The target is dipicolinate synthase from Gammaproteobacteria.

Target sequence: MANPPTEELTILRWPEVSKRTGYKSKSHVEQLEKKGLFPPSVKIGSRAKGWVSVEITEWIQERIAESRGKMGDAA

Starting nanobody, numbered sequentially along its chain: QVQLVETGGGSVQAGDSLTLSCAASERISSIHRMGWYRQVPGKEREPVAALYVLTDGTNYADSVEGRFTISRDNAKNTMYLRMSSLKPEDTAVYYCAAFVRLGPLEFKRYWGQGTQVTVSS

Computed backbone of the complex, before any changes:
Amino acid sequence: MANPPTEELTILRWPEVSKRTGYKSKSHVEQLEKKGLFPPSVKIGSRAKGWVSVEITEWIQERIAESRGKMGDAA
Amino acid sequence: QVQLVETGGGSVQAGDSLTLSCAASERISSIHRMGWYRQVPGKEREPVAALYVLTDGTNYADSVEGRFTISRDNAKNTMYLRMSSLKPEDTAVYYCAAFVRLGPLEFKRYWGQGTQVTVSS
Repeated sequence: MANPPTEELTILRWPEVSKRTGYKSKSHVEQLEKKGLFPPSVKIGSRAKGWVSVEITEWIQERIAESRGKMGDAA
Repeated sequence: QVQLVETGGGSVQAGDSLTLSCAASERISSIHRMGWYRQVPGKEREPVAALYVLTDGTNYADSVEGRFTISRDNAKNTMYLRMSSLKPEDTAVYYCAAFVRLGPLEFKRYWGQGTQVTVSS
């Protein structure tokens, strides 16, 4: 059962991503992204990037669910 | 319950291309996130590519970036992994996965049976 997101789609810059996820190292998060373990960044200009807010929220929710034993595996 | 069936694996030579398919028993538009993983014996499954269904966002492991492309066809309820410029290091069992949200903090991962890809030098 999937609900539509209640959060507006916005682009988060690194300081907000750091605040929400608790990661303090941008380079560490970028390495996770390159391993497919973090939501993809999006370009918002020639030298700027950010992350989609809903995807960051969902990533956090998945981490919480996994830590609390709420990420089930189907056979 | 989501059932996933992979097809398209096989044995090929380095430099060849393959396309893997993952047919889903539920509408892809109702799945939170899908992806491809691979596993070499003795190691854990590692992510290869992910598809964020709401946004069509895609992400790739660095080792496959520029060579692999994840895509979907909602009408056929099928996700694909187009693999080009294959290397012996890509040899693995490839699994498709679907992540379904059951609640705000509860998820379930569904896995396919896996399909072997073998790349000879």

All structures here, and all verdicts on whether a change helps, harms or preserves binding, are computed rather than measured.

Does T55M/F99Y/F107N bind more tightly or more loosely than the starting design, our first baseline?

More loosely, by prediction, so the changes are dropped. In the baseline, T55 in CDR2 hydrogen-bonds to target E55, and F99 in CDR3 grazes target M71. F107, also in CDR3, rests against target Q61, E62, A65 and M71 while its backbone pairs with target K70 and G72. The variant cannot be placed reliably on the target. Losing that ring is a plausible cause, but the three changes cannot be separated.

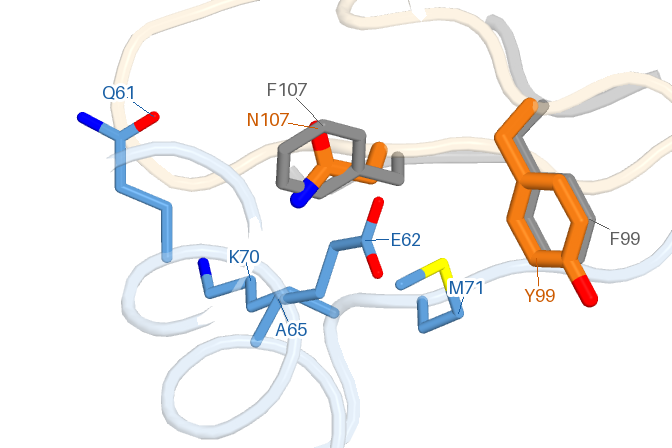
F107N and F99Y beside target Q61, E62, A65, K70 and M71, with old side chains in gray, new ones in orange and target residues in blue. Each close-up shows one of several predicted models, with close polar atoms joined by dashes; the text goes by what most predictions agree on, which may be fewer bonds.

Where does S30K land relative to the baseline?

On par in predicted binding, and the baseline stays. S30 in CDR1 only brushes target A2, and the longer, positively charged lysine finds no lasting partner. This position seems to contribute little with either side chain.

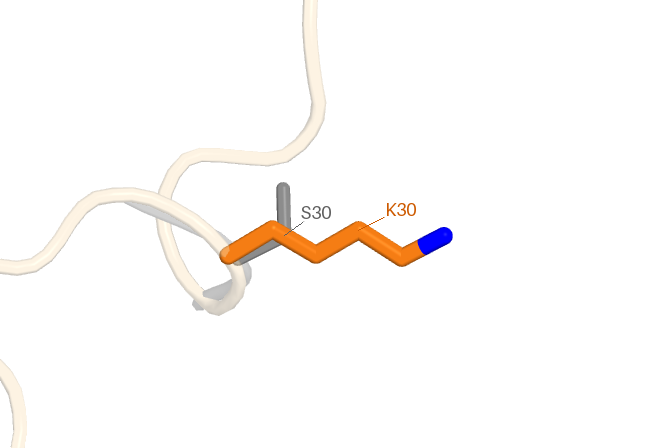
S30K, with no target residue near enough to be drawn.

How is binding affected by R33M/L54Y/F107P?

It is predicted to suffer badly, and the variant is set aside. R33 in CDR1 forms a salt bridge with target E62, which methionine cannot do, while L54 in CDR2 merely skims target V54. Proline at binder position 107 removes both the aromatic ring and the backbone NH, a hydrogen-bond donor. No dependable pose emerges, and the damage could come from several of these losses.

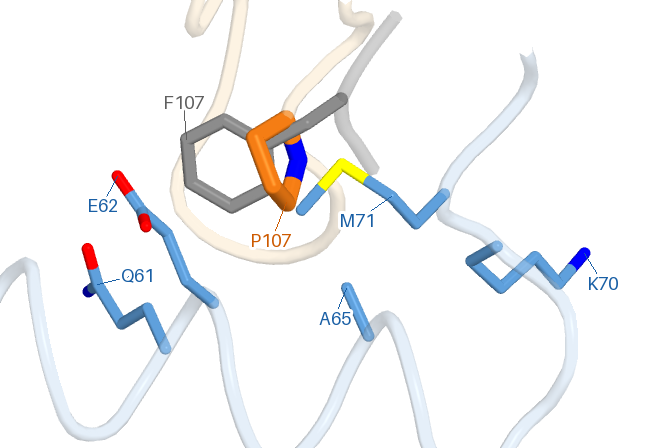
F107P, overlaid on the baseline's pose, with target Q61, E62, A65, K70 and M71.

If the bar is binding at least as well as the baseline, does L102F/R109P/Y110W clear it?

No, it is predicted to fall short. Of these CDR3 residues, L102 has no stable contact and Y110 leans on target A74. R109 lies against target M71, forms a salt bridge with target D73 and pairs its backbone with target G72 and A74. Proline has no charge and suits such strand-like pairing poorly, which makes it a suspect, though the variant yields no reliable pose to check.

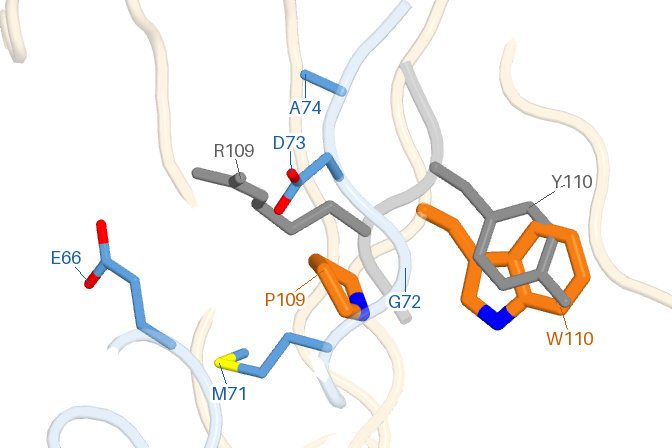
R109P and Y110W near target E66, M71, G72, D73 and A74.

Would one expect R101L to bind less well than the baseline?

No, comparable binding is expected, and the baseline is kept. R101 in CDR3 makes a salt bridge with target E58 and a hydrogen bond to target Q61, whereas leucine only grazes Q61. Binder H32 also loses its hydrogen bond to target E62, and binder E106 and F107 lose their contacts with target K70. The contacts do not explain why these losses cost so little.

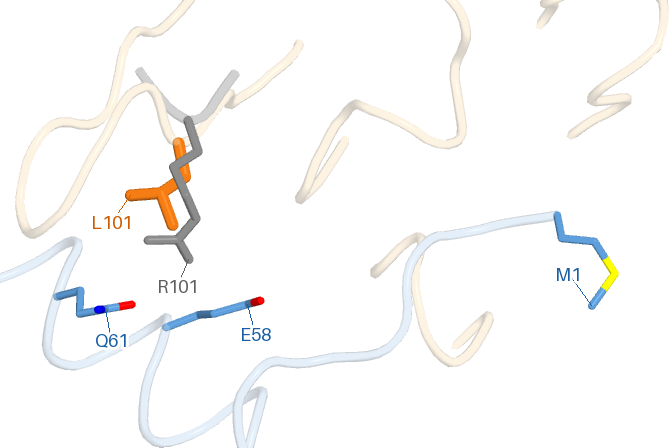
R101L with target M1, E58 and Q61.

Does R33F/V100F/Y110I tighten or loosen the nanobody's hold?

It loosens the predicted hold greatly and is not kept. Binder R33 gives up its salt bridge with target E62, Y110 loses the ring that lies by target A74, and V100 in CDR3, which has no settled target contact, gains bulk. The variant has no trustworthy placement. Both steps that replace R33 fare very poorly, suggesting that its charge matters, although neither changes it alone.

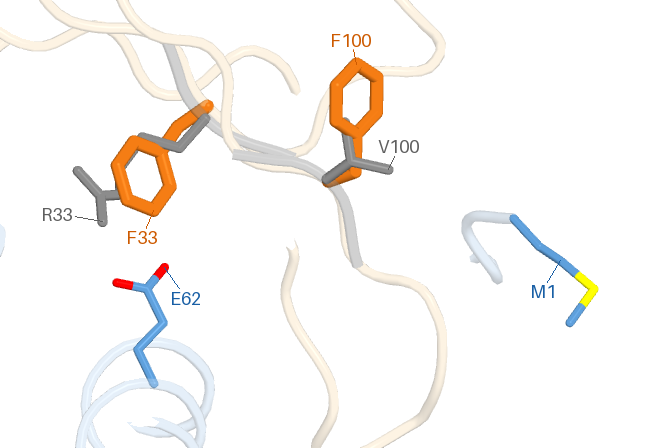
R33F and V100F, superimposed on the baseline's pose, with target M1 and E62.

Where does N59D stand against the baseline?

Below it in predicted binding, so asparagine stays. N59 in CDR2 hydrogen-bonds to the backbone of target E33 and F38 and sits against target P40. Aspartate is nearly the same size, but it is negatively charged and its side chain cannot donate a hydrogen bond. It probably makes a poor neighbor for backbone carbonyl oxygens, though the variant's pose is too uncertain to confirm this.

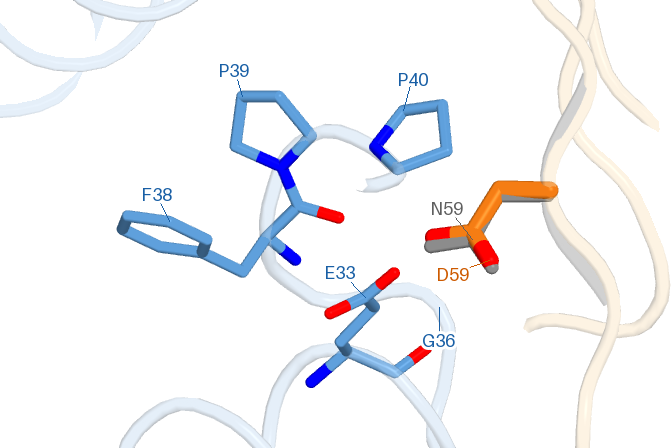
N59D beside target E33, G36, F38, P39 and P40.

What does L54I/G57I/F107Q do to binding?

It weakens it in the prediction, leaving the baseline in place. The two CDR2 residues make only light contact, L54 with target V54 and G57 with target P40 and E55. F107, by contrast, is lodged between the target's helix and M71, and polar, flexible glutamine is an unlikely substitute for its ring. With no clear pose for the variant, added bulk at binder position 57 also remains a possible cause.

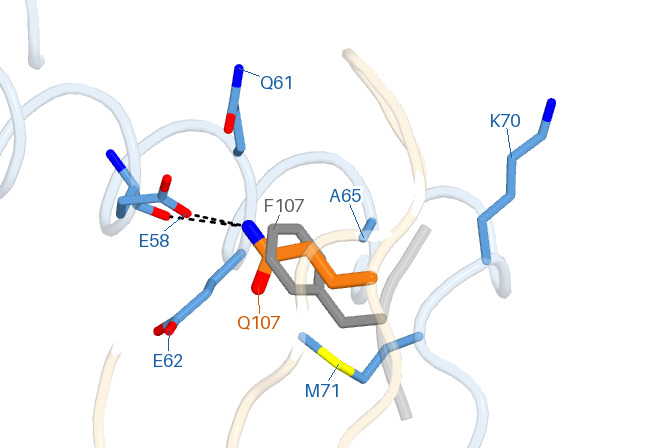
F107Q among target E58, Q61, E62, A65, K70 and M71.

Is T58E at least as good as the baseline?

Yes, it matches the baseline in computed binding, without replacing it. T58 in CDR2 makes glancing contact with target P40, and glutamate does the same. The new negative charge apparently sits where the target neither attracts nor repels it much.

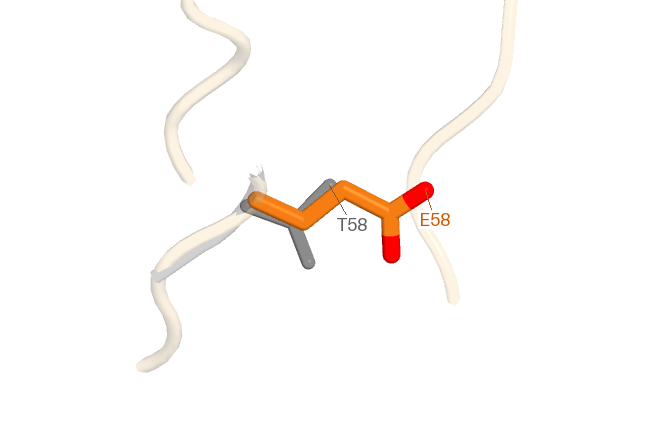
T58E, with no target residue within drawing distance.

Should one anticipate weaker binding from L54I?

No, similar binding is predicted, and the change is not carried forward. Leucine skims target V54, while isoleucine settles against target P5, and binder F99 gains firmer contact with target M71. This extra packing brings no evident benefit. The result does suggest that L54I was not the main problem in L54I/G57I/F107Q.

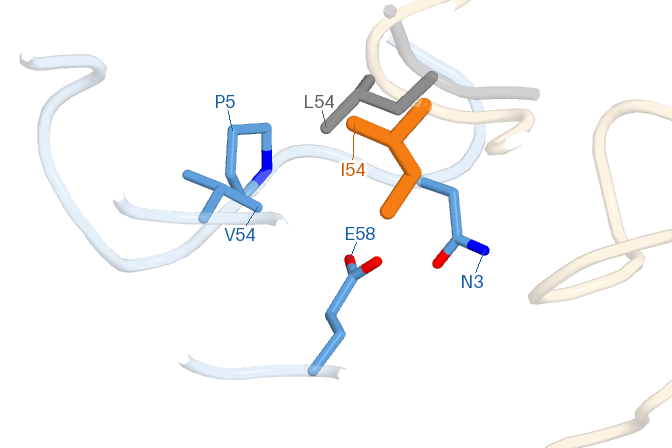
L54I with target N3, P5, V54 and E58.

Is L54Q/N59Y/R109K a tighter or a looser binder than the baseline?

Tighter, as modelled, and it becomes the new baseline. Binder Q54 lightly touches target E58 as well as V54. Where N59 engaged target E33, F38 and P40, Y59 lies along target K34, K35 and G36 and hydrogen-bonds to the backbone of K34 and G36. K109 keeps the backbone pairing with target G72 and A74 but lacks arginine's contacts with M71 and D73, and the binder's framework residue D62 lets go of target K34. Tyrosine's broad ring and hydroxyl may suit this helix end, but no single change can be given the credit.

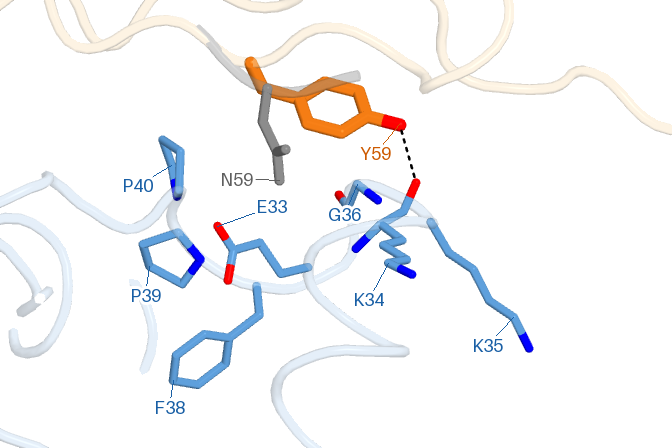
N59Y beside target E33, K34, K35, G36, F38, P39 and P40.

Where does Y52R fall relative to this baseline?

Above it in predicted binding, and it is carried forward. Y52 in CDR2 rests on target P40 and E55. Arginine keeps the contact with E55 and adds salt bridges to target E58 and E62. These glutamates line one face of a helix, so a long, positive side chain is a natural match and the likely source of the gain. Elsewhere, binder T55 gains packing against target V54, and Y59 loses its hydrogen bond to target G36.

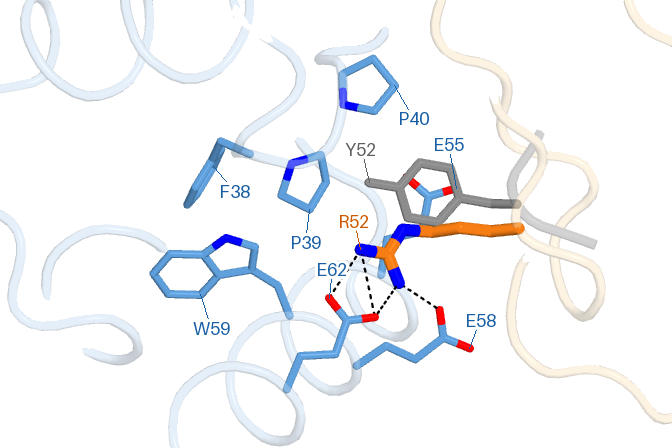
Y52R with target P39, P40, E55, E58, W59 and E62.

How does binding respond to K109L?

It falls sharply in the prediction, so lysine stays. In this baseline, binder K109 holds target G72 and A74 through backbone hydrogen bonds, which leucine could in principle also make, yet the variant finds no convincing pose. Those contacts do not explain the loss. One possibility is that a positive charge near target D73 helps even without a steady salt bridge.

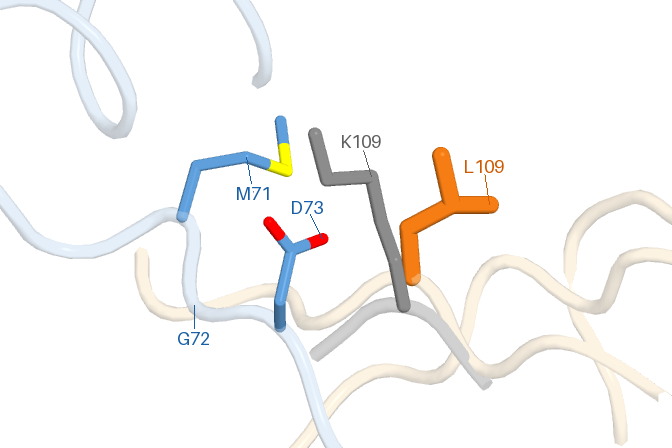
K109L, laid over the baseline's pose, with target M71, G72 and D73.

Does F107L meet the standard set by the baseline?

No, it is predicted to miss by a wide margin. This step changes binder F107 alone, removing the ring that lies against target Q61, E62, A65 and M71, and the complex can no longer be modelled with confidence. Leucine is also hydrophobic, so oiliness alone appears insufficient. The site probably needs the size and flat face of phenylalanine.

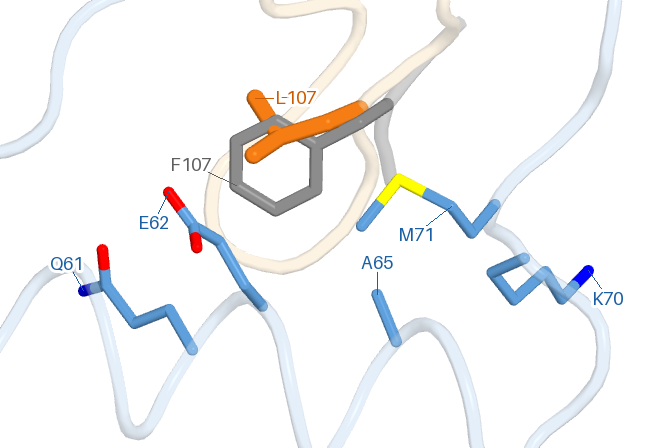
F107L, placed on the baseline's pose, with target Q61, E62, A65, K70 and M71.

Would R52N be expected to bind less well than the baseline?

Yes, weaker binding is expected, and arginine is retained. Binder R52 lies against target E55 and bridges to E58 and E62, while the shorter, neutral asparagine manages only a hydrogen bond to E58. New packing between binder K109 and target D73 does not make up the difference. With both tyrosine and asparagine trailing arginine, reach combined with positive charge seems to be what counts here.

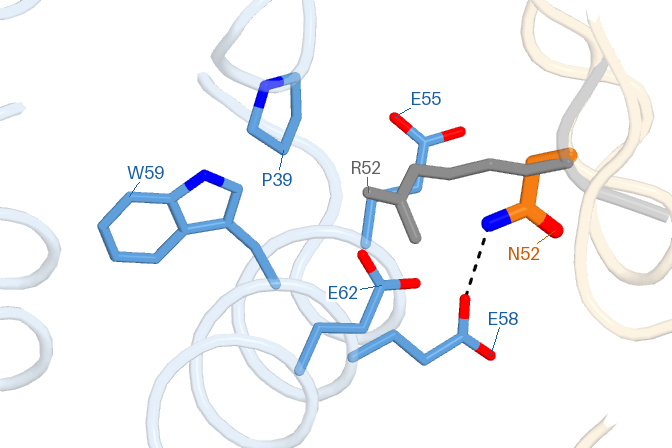
R52N near target P39, E55, E58, W59 and E62.

Does F107E hold the target more tightly or more loosely?

Far more loosely, by prediction, and it is discarded. Glutamate preserves the backbone hydrogen bonds to target K70 and G72 and still touches M71, but it loses phenylalanine's packing against target Q61, E62 and A65. Binder R33 gains some packing on E62. Backbone pairing thus seems insufficient without the ring, and a negative charge beside the acidic helix may add to the penalty.

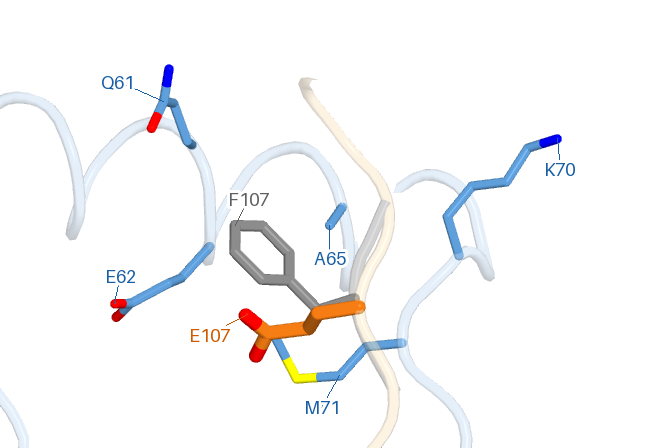
F107E with target Q61, E62, A65, K70 and M71.

Where does K108L come out against the baseline?

Ahead in computed binding, so it joins the baseline. K108 in CDR3 lies against target D73 and A74, and leucine keeps both contacts while extending to G72. The lysine makes no salt bridge with D73, so its charge may have been doing little. A compact, nonpolar side chain plausibly covers this stretch of the target better.

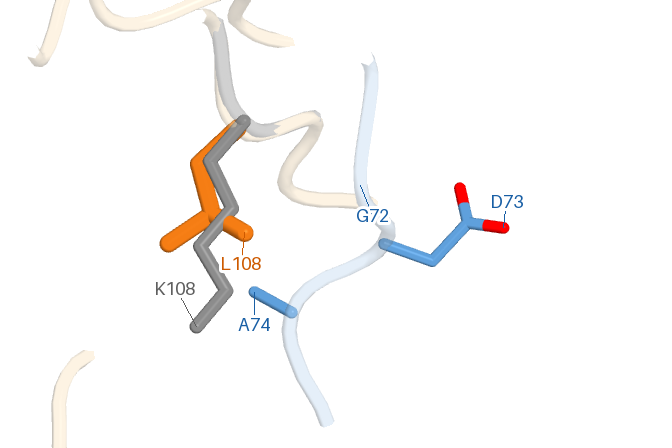
K108L alongside target G72, D73 and A74.

What effect does K109Y have on binding?

A strongly negative one is predicted, and the change is dropped. In the current baseline, binder K109 forms a salt bridge with target D73 in addition to its backbone pairing with G72 and A74. Tyrosine cannot supply that charge, and the variant has no reliable pose. Together with K109L, this points to a preference for a flexible, positive side chain.

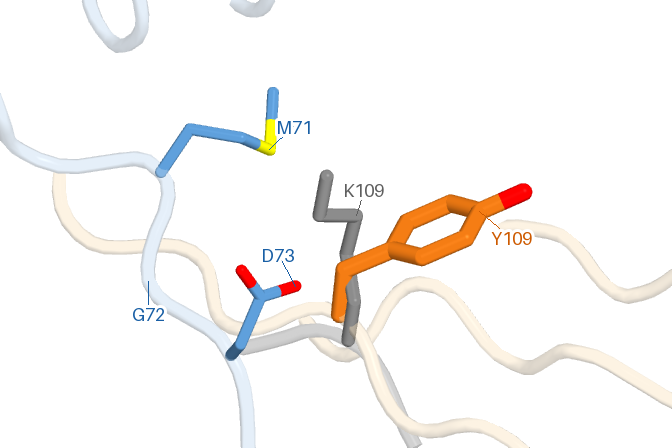
K109Y, overlaid on the baseline's pose, with target M71, G72 and D73.

Can Y59D at least equal the baseline?

No, its predicted binding is weaker, and tyrosine stays. Binder Y59 hydrogen-bonds to the backbone of target K34 and covers K35 and G36, whereas aspartate only rests on target P40. Binder D62 regains its contacts with target K34 and binder W111 gains a hydrogen bond to target D73, but R52 loses its salt bridge to target E62. Aspartate now trails both asparagine and tyrosine, consistent with a need for a hydrogen-bond donor facing the target's backbone.

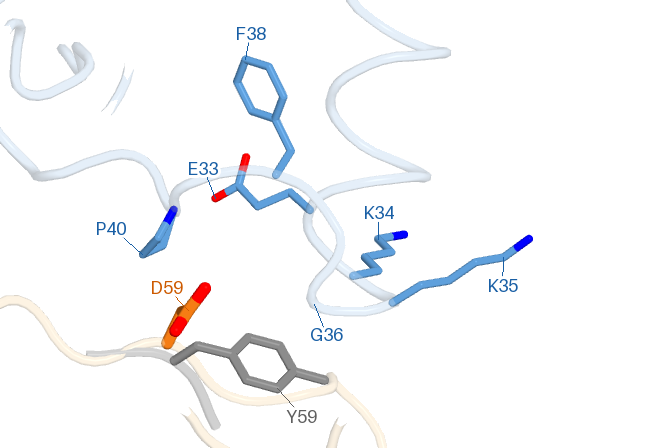
Y59D beside target E33, K34, K35, G36, F38 and P40.

Which design comes out best overall?

The nanobody carrying Y52R/L54Q/N59Y/K108L/R109K. It is predicted to bind far better than the starting design, and its interface is modelled with confidence.

Its sequence: QVQLVETGGGSVQAGDSLTLSCAASERISSIHRMGWYRQVPGKEREPVAALRVQTDGTYYADSVEGRFTISRDNAKNTMYLRMSSLKPEDTAVYYCAAFVRLGPLEFLKYWGQGTQVTVSS

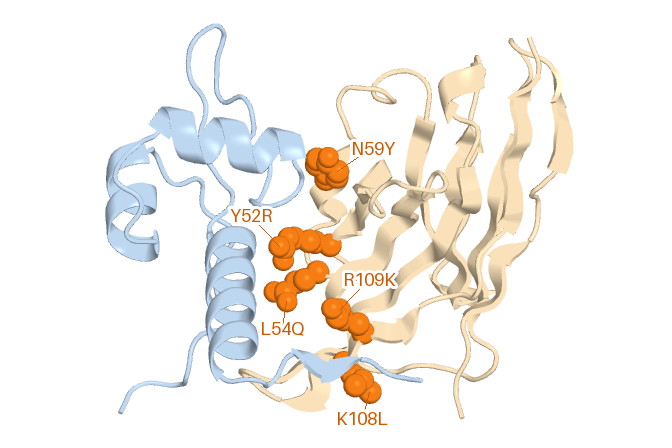
The whole final complex, with the target in pale blue, the binder in pale orange and the side chains of Y52R/L54Q/N59Y/K108L/R109K as orange spheres.

What, then, does this target want from a binder?

Along the target's acidic helix, the predictions favor long, positive side chains. Binder R52 reaches target E58 and E62, and R33 also pairs with E62, supported by hydrogen bonds from binder H32 to target E62 and from T55 to target E55. Not every salt bridge is needed, since binder R101 can become leucine at little predicted cost.

In CDR3, they favor a backbone that pairs with target K70, G72 and A74, and three distinct side chains along it: phenylalanine at 107 between the target's helix and M71, leucine at 108 over target G72 to A74, and lysine or arginine at 109 near target D73. At binder position 59 they favor a neutral hydrogen-bond donor, with tyrosine in the best design. Binder positions 30, 54 and 58 tolerate the single changes tried.

The predictions argue against replacing binder F107, even with leucine, against leucine or tyrosine at 109, against aspartate at 59 and against giving up arginine at 52. Removing R33 or putting proline into the paired stretch of CDR3 also looks risky, though that evidence comes only from combined changes.